# Side-chain swaps in a nanobody against the RimM PRC barrel

The target is the PRC barrel domain of ribosome maturation factor RimM from Thermosynechococcus vestitus: ANEYHLMDLIGLAVYHQGERVGEVVGLVNAGNDLLEVQLLDPAPKAPQSVYIPFVPAIVPVVDLAARRIEIDPPLGL

The starting binder is a 115-residue nanobody: QLQLVESGGGLVQAGGSMRLSCAASRNIAVDIMGWHRQAPGKQRELVAKIFLRGADYADSVKGRFTISRDNTKNTVYLQMNSLKVEDTAVYYCAALQLTTLDRYWGQGTQVTVSS

Predicted structure:
């Protein structure tokens, strides 16, 4: 099933295009589920974390055995 | 709200170079930023995108175009080298605010490559 518990998600390494970009530190419901991802190397004067919609189109891989997720945010159209 | 303003377009000879800039009205460090283009009679196409430190390019521009971002200036750039007549288009800056999935577009800037 696609159901995940928060305790399974906390601490997962977050990857984009094969590069680690951060770590899951929370799951927030604000009308939809959002992963709170703390960024590994945030830019100066920029947010320390990003909230990512927890949907397959943006988070195509959740690998609990490897303790990682992969994100692929689109910029189509 | 996010406002995007492109600049840097114009006329350039084939083989030349040009850099486009996109000034954003707020910090864009965690947004997905990109450039699209639309030639006359064609559909708008993604040229390049950048998210965090990762970039992606259309096959037609790989090796010639480079997207970059200066988060201290809230500005995204598209460096275009080895320009071809086929690169002639209106170039649009685009942003996706990841948390809301809201999309934003600039007004566009014309790039014309003459032979």
């Amino acid at each position: 099933a696609n159901e995940y518990h928060l305790m399974d998600l906390i601490g997962l390494a977050v990857y984009h295009q094969g590069e680690r970009v951060g770590e899951v530190v929370g799951l927030v419901n604000a009308g939809n589920d959002l992963l709170e991802v703390q960024l590994l190397d945030p830019a100066p004067k920029a947010p320390q974390s990003v909230y990512i919609p927890f949907v397959p189109a943006i988070v195509p891989v959740v690998d609990l055995a490897a303790r990682r997720i992969e994100i692929d945010p689109p910029l189509g159209l | 709200q996010l406002q995007l303003v492109e600049s840097g377009g114009g006329l350039v000879q084939a083989g030349g170079s040009m850099r486009l800039s996109c000034a954003a009205s707020r910090n864009i460090a965690v947004d997905i930023m990109g450039w699209h283009r639309q030639a006359p009679g064609k559909q708008r196409e993604l040229v390049a995108k950048i998210f965090l430190r990762g970039a992606d390019y259309a096959d037609s521009v790989k090796g010639r175009f480079t997207i970059s971002r200066d988060n201290t200036k809230n500005t995204v750039y598209l460096q275009m080298n080895s320009l071809k007549v086929e690169d002639t288009a209106v170039y649009y800056c685009a942003a996706l605010q990841l948390t809301t999935l809201d999309r934003y577009w600039g007004q566009g800037t014309q790039v014309t490559v003459s032979s």

The site combines strand residues of the target, including H16, E19, V21, L39 and V50 to P53, with loops, notably the stretch from P73 to L77. All three binder CDRs and several framework residues touch it. Numbering runs sequentially along each chain and follows no antibody scheme.

Every structure and binding effect here is computed, not measured. Each candidate is made from the current lead, the best design so far, and compared with it.

## 1. L96Y and L101F

With L96Y and L101F, the binder is predicted to hold the target about as tightly as the starting design. In CDR3, position 96 trades target P74 for L77, while F101 keeps leucine's contacts with target P53 and I58. Binder F51 and L98 lose some packing. The larger rings bring no net benefit and are not kept.

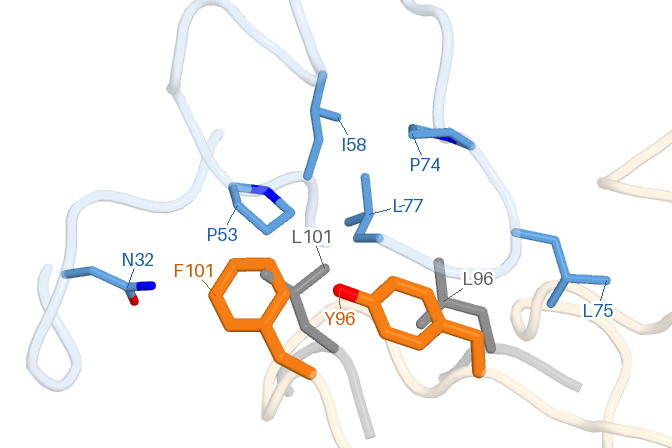
L96Y and L101F near target P53, I58, P74 and L77, with old side chains gray, new ones orange and target residues blue. Dashes in these pictures mark polar contacts in a single prediction; only those that persist from model to model count as bonds in the text.

## 2. L52M and G54N

Compared with the current lead, L52M with G54N is predicted to reduce affinity sharply. In CDR2, L52 rests against target V21 and L39, and G54 grazes target H16 and Q17. The candidate has no reliable bound structure, so contacts cannot tell us which swap is responsible.

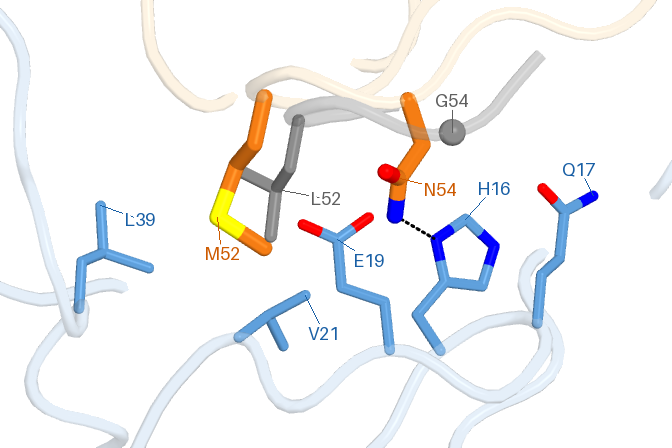
L52M and G54N with target H16, Q17, E19, V21 and L39.

## 3. I32W and F51V

Here's what I32W and F51V do together: they greatly lower computed affinity. Binder I32 normally meets target P73 and L75, and binder F51 meets target H16, I71 and P73. The variant cannot be placed with confidence. Tryptophan may crowd the loop, valine may leave a gap, or both.

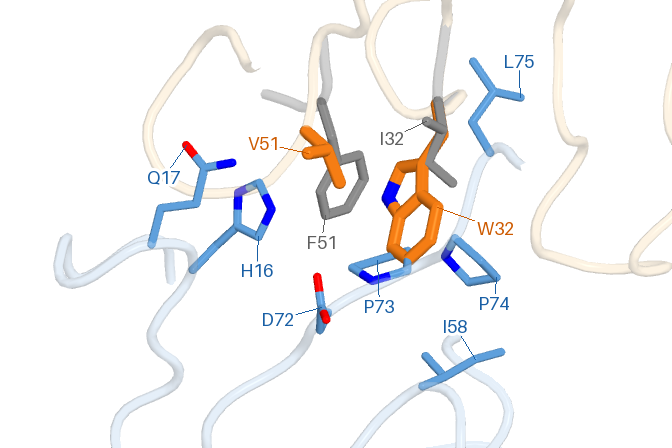
I32W and F51V laid onto the lead's pose, near target H16, P73 and L75.

## 4. T99Q and R103T

The variant with T99Q and R103T is predicted to bind better. In CDR3, T99 touches target Y51 and hydrogen-bonds to its backbone; the longer Q99 gives up that bond but reaches both target L34 and Y51. Position 103 loses its contact with target L77. The added reach may help, though neither swap is tested alone. Both carry forward into the new lead.

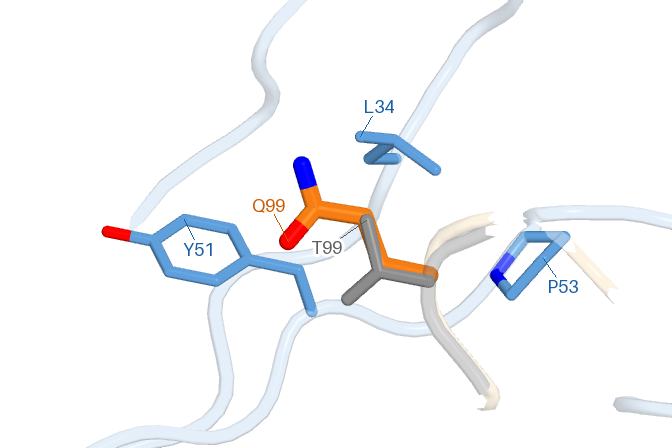
T99Q with target L34, Y51 and P53.

## 5. L98F

L98F loosens predicted binding. In CDR3, L98 sits among the hydrophobic target residues I52, P53, I58 and P73. Phenylalanine keeps these and adds target V50 and P74, so lost contacts do not explain the result. A rigid ring may simply fit less comfortably here.

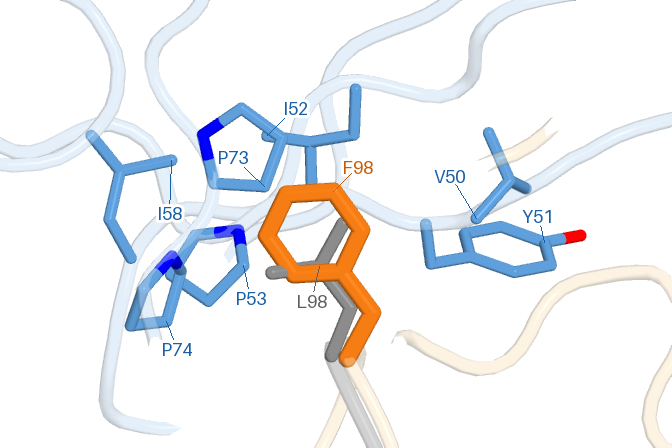
L98F among target V50, I52, P53, I58, P73 and P74.

## 6. G34W

Relative to the current lead, G34W is expected to roughly preserve affinity. Binder G34, in CDR1, hardly reaches target L75, whereas tryptophan covers target P74 through L77 and hydrogen-bonds to the L75 backbone. However, binder L98 loses target P73, and binder L101 loses target I58. Gains and losses may cancel, and the lead keeps glycine.

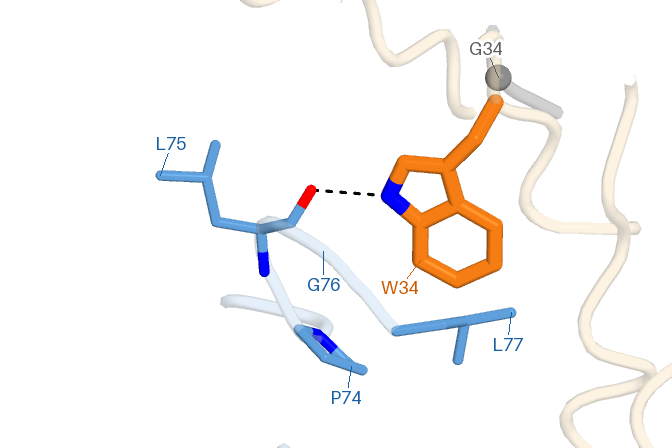
G34W beside target P74, L75, G76 and L77.

## 7. L98M

L98M leaves modelled affinity about unchanged. Methionine retains target I52, P53 and P73, and exchanges I58 for V50. A flexible hydrophobic chain seems to suit this patch better than phenylalanine does, but it offers no advantage over leucine, which stays.

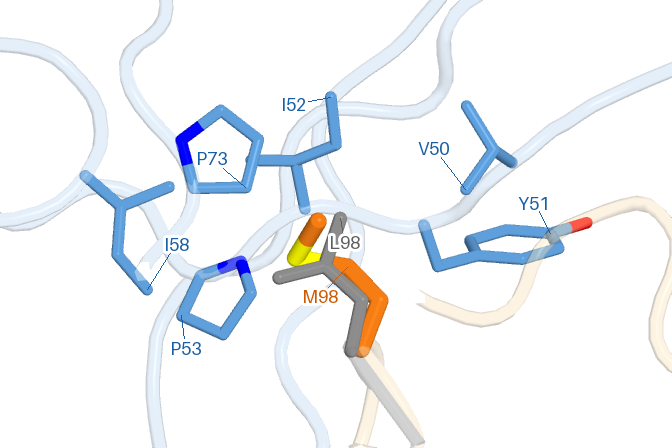
L98M among target V50, I52, P53, I58 and P73.

## 8. L52D

The L52D variant is predicted to bind far worse, and no dependable pose emerges. The leucine it replaces lies on target V21 and L39. Burying aspartate there would strip water from a charge with no partner to compensate, a plausible reason for the loss.

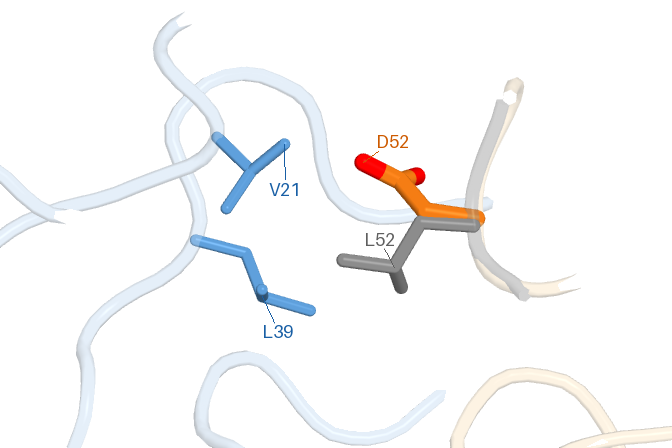
L52D laid onto the lead's pose, beside target V21 and L39.

## 9. Q99L

With Q99L, computed binding is much like that of the current lead. Leucine keeps target Y51 but loses L34, and binder L98 and L101 both lose target I58. Neither glutamine's amide nor its contact with target L34 appears essential. The lead retains Q99.

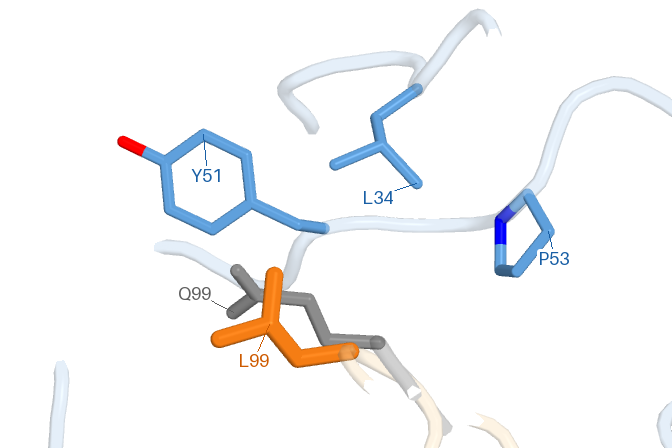
Q99L with target L34, Y51 and P53.

## 10. F51L

Against the current lead, F51L is predicted to reduce affinity severely. The CDR2 phenylalanine lies against target H16, I71 and P73, and with leucine the model finds no convincing complex. Hydrophobicity alone seems insufficient here: the ring's size and flat face probably matter.

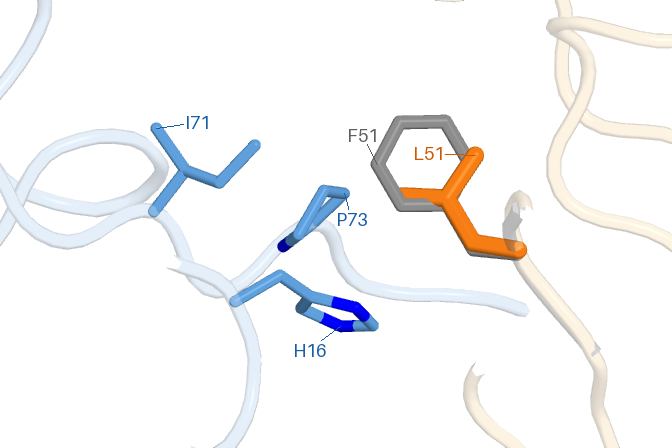
F51L laid onto the lead's pose, with target H16, I71 and P73.

## 11. I32T

Here's what I32T does: it raises predicted affinity. In CDR1, isoleucine presses against target P73 and L75, while threonine only brushes that loop. Target Q17 also switches its hydrogen bond from binder D56 to the backbone of binder A55. A smaller, more polar residue may let the neighboring surfaces settle together. This candidate becomes the current lead.

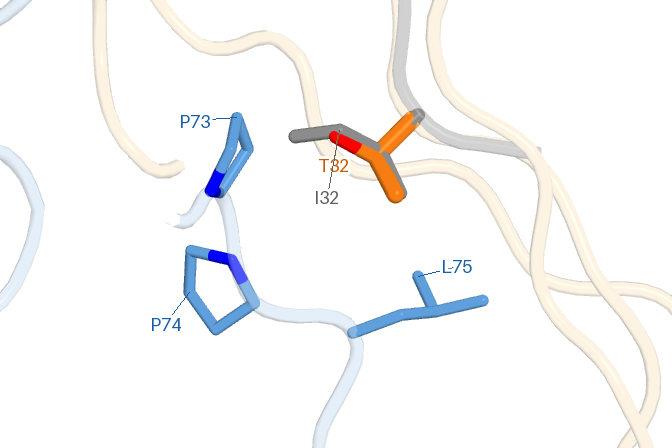
I32T beside target P73, P74 and L75.

## 12. V30P and L98D

The variant with V30P and L98D is expected to bind far worse. In the lead, V30 contacts target P47 and V50, and binder L98 contacts target P53, I58 and P73. The candidate's placement is uncertain. Proline could distort CDR1, and aspartate brings charge to a hydrophobic patch, but their effects cannot be separated.

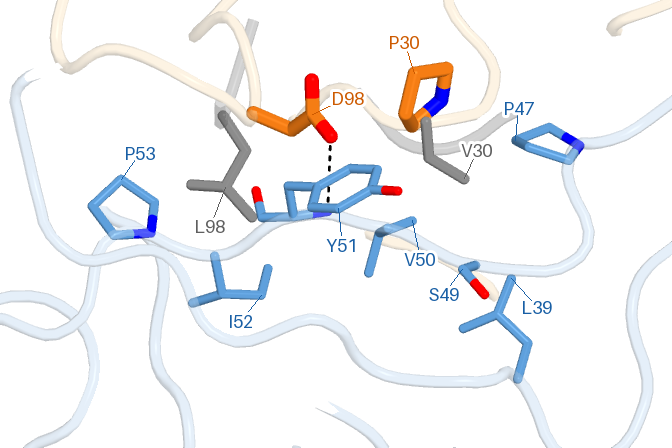
V30P and L98D with target P47, V50, I52 and P53.

## 13. G54K and Q99T

Together, G54K and Q99T give looser predicted binding. Lysine lies along target H16, Q17 and E19, where glycine made little contact, and binder A55 loses its backbone bond to target Q17. Threonine at 99 scarcely reaches glutamine's partners, target L34 and Y51. Either change could contribute.

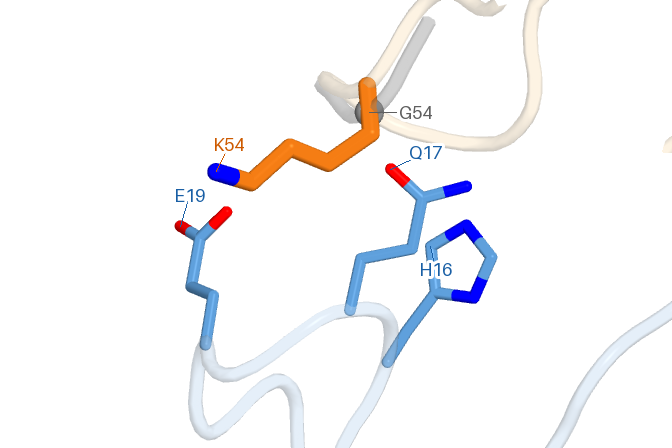
G54K with target H16, Q17 and E19.

## 14. T32Y

Compared with the current lead, T32Y is predicted to reduce affinity greatly. Unlike the lightly touching threonine, tyrosine hydrogen-bonds to target H16 and the P73 backbone. Yet binder K49 loses its own bond to that backbone and its contact with target L75, and binder F51 loses target P73. The bulky ring appears to displace more valuable interactions.

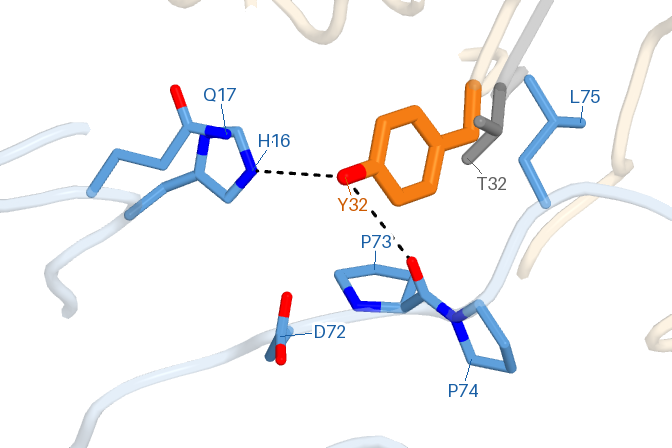
T32Y near target H16, P73, P74 and L75.

## 15. A29M and V30Y

A29M and V30Y together lower modelled affinity. In CDR1, M29 reaches target A43 and A46, where alanine made little contact. Y30 keeps valine's partners, adds target L39 and A46, and hydrogen-bonds to the target backbone at A43 and P47. Binder L52, however, loses target L39, which may outweigh these additions.

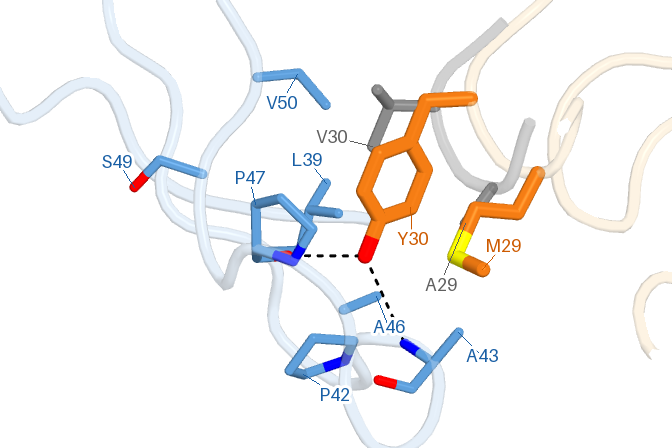
A29M and V30Y with target L39, A43, A46, P47 and V50.

## 16. G54R

The G54R variant is predicted to bind far worse. Arginine turns glycine's glancing contact with target H16 and Q17 into packing and a hydrogen bond to Q17. As in the lysine candidate, binder D56 gains a bond to target Q17 while binder A55 loses one; binder A94 also loses target L75. This part of CDR2 may need glycine's small size or backbone freedom.

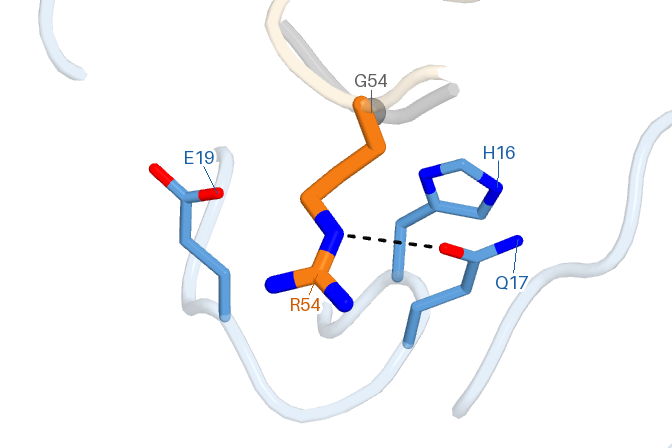
G54R with target H16, Q17 and E19.

## 17. R53Y

With R53Y, predicted binding is much looser, and no trustworthy pose remains. In CDR2, R53 forms a salt bridge with target E19. Neutral tyrosine cannot replace that charge pairing, which likely accounts for the decline.

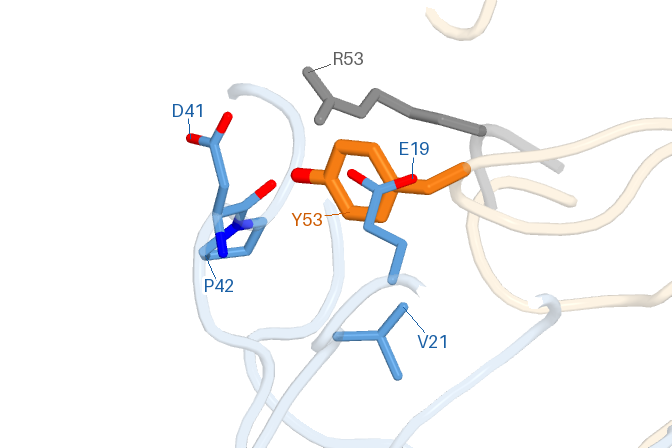
R53Y laid onto the lead's pose, near target E19, V21 and D41.

## What this target wants from a binder

The best design overall is candidate 11, which carries I32T, T99Q and R103T and is predicted to bind far better than the start.

Its sequence is: QLQLVESGGGLVQAGGSMRLSCAASRNIAVDTMGWHRQAPGKQRELVAKIFLRGADYADSVKGRFTISRDNTKNTVYLQMNSLKVEDTAVYYCAALQLQTLDTYWGQGTQVTVSS

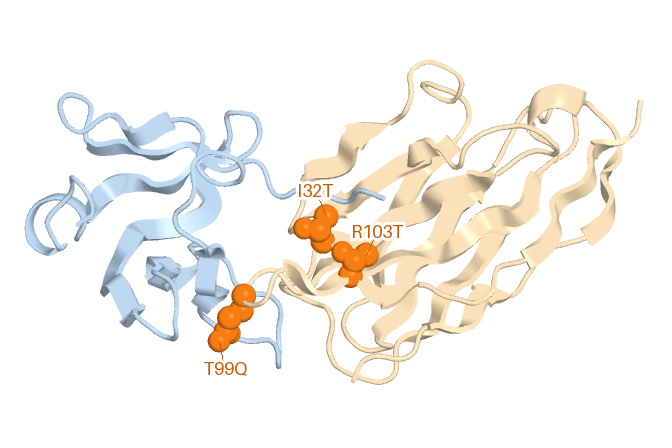
The final complex, with the target pale blue, the binder pale orange and side chains that differ from the start as orange spheres.

The predictions favor keeping CDR2 intact: an aromatic F51 against target H16, I71 and P73, a hydrophobic L52 on target V21 and L39, a positive R53 opposite target E19, and glycine at 54. Hydrogen bonds from binder K49 to the target P73 backbone, and from the binder A55 backbone to target Q17, complete this surface.

In CDR3, they favor leucine or methionine at 98, against the patch around target P53. Glutamine and leucine serve about equally at binder position 99, beside target Y51, and arginine at 103 appears dispensable. In CDR1, position 32 does best with the small threonine.

The predictions argue against charge on the hydrophobic patches, aromatic bulk at binder positions 32 and 98, and long basic side chains at 54. Extra contacts alone are a poor guide, since larger residues often gain theirs while established neighbors lose their own.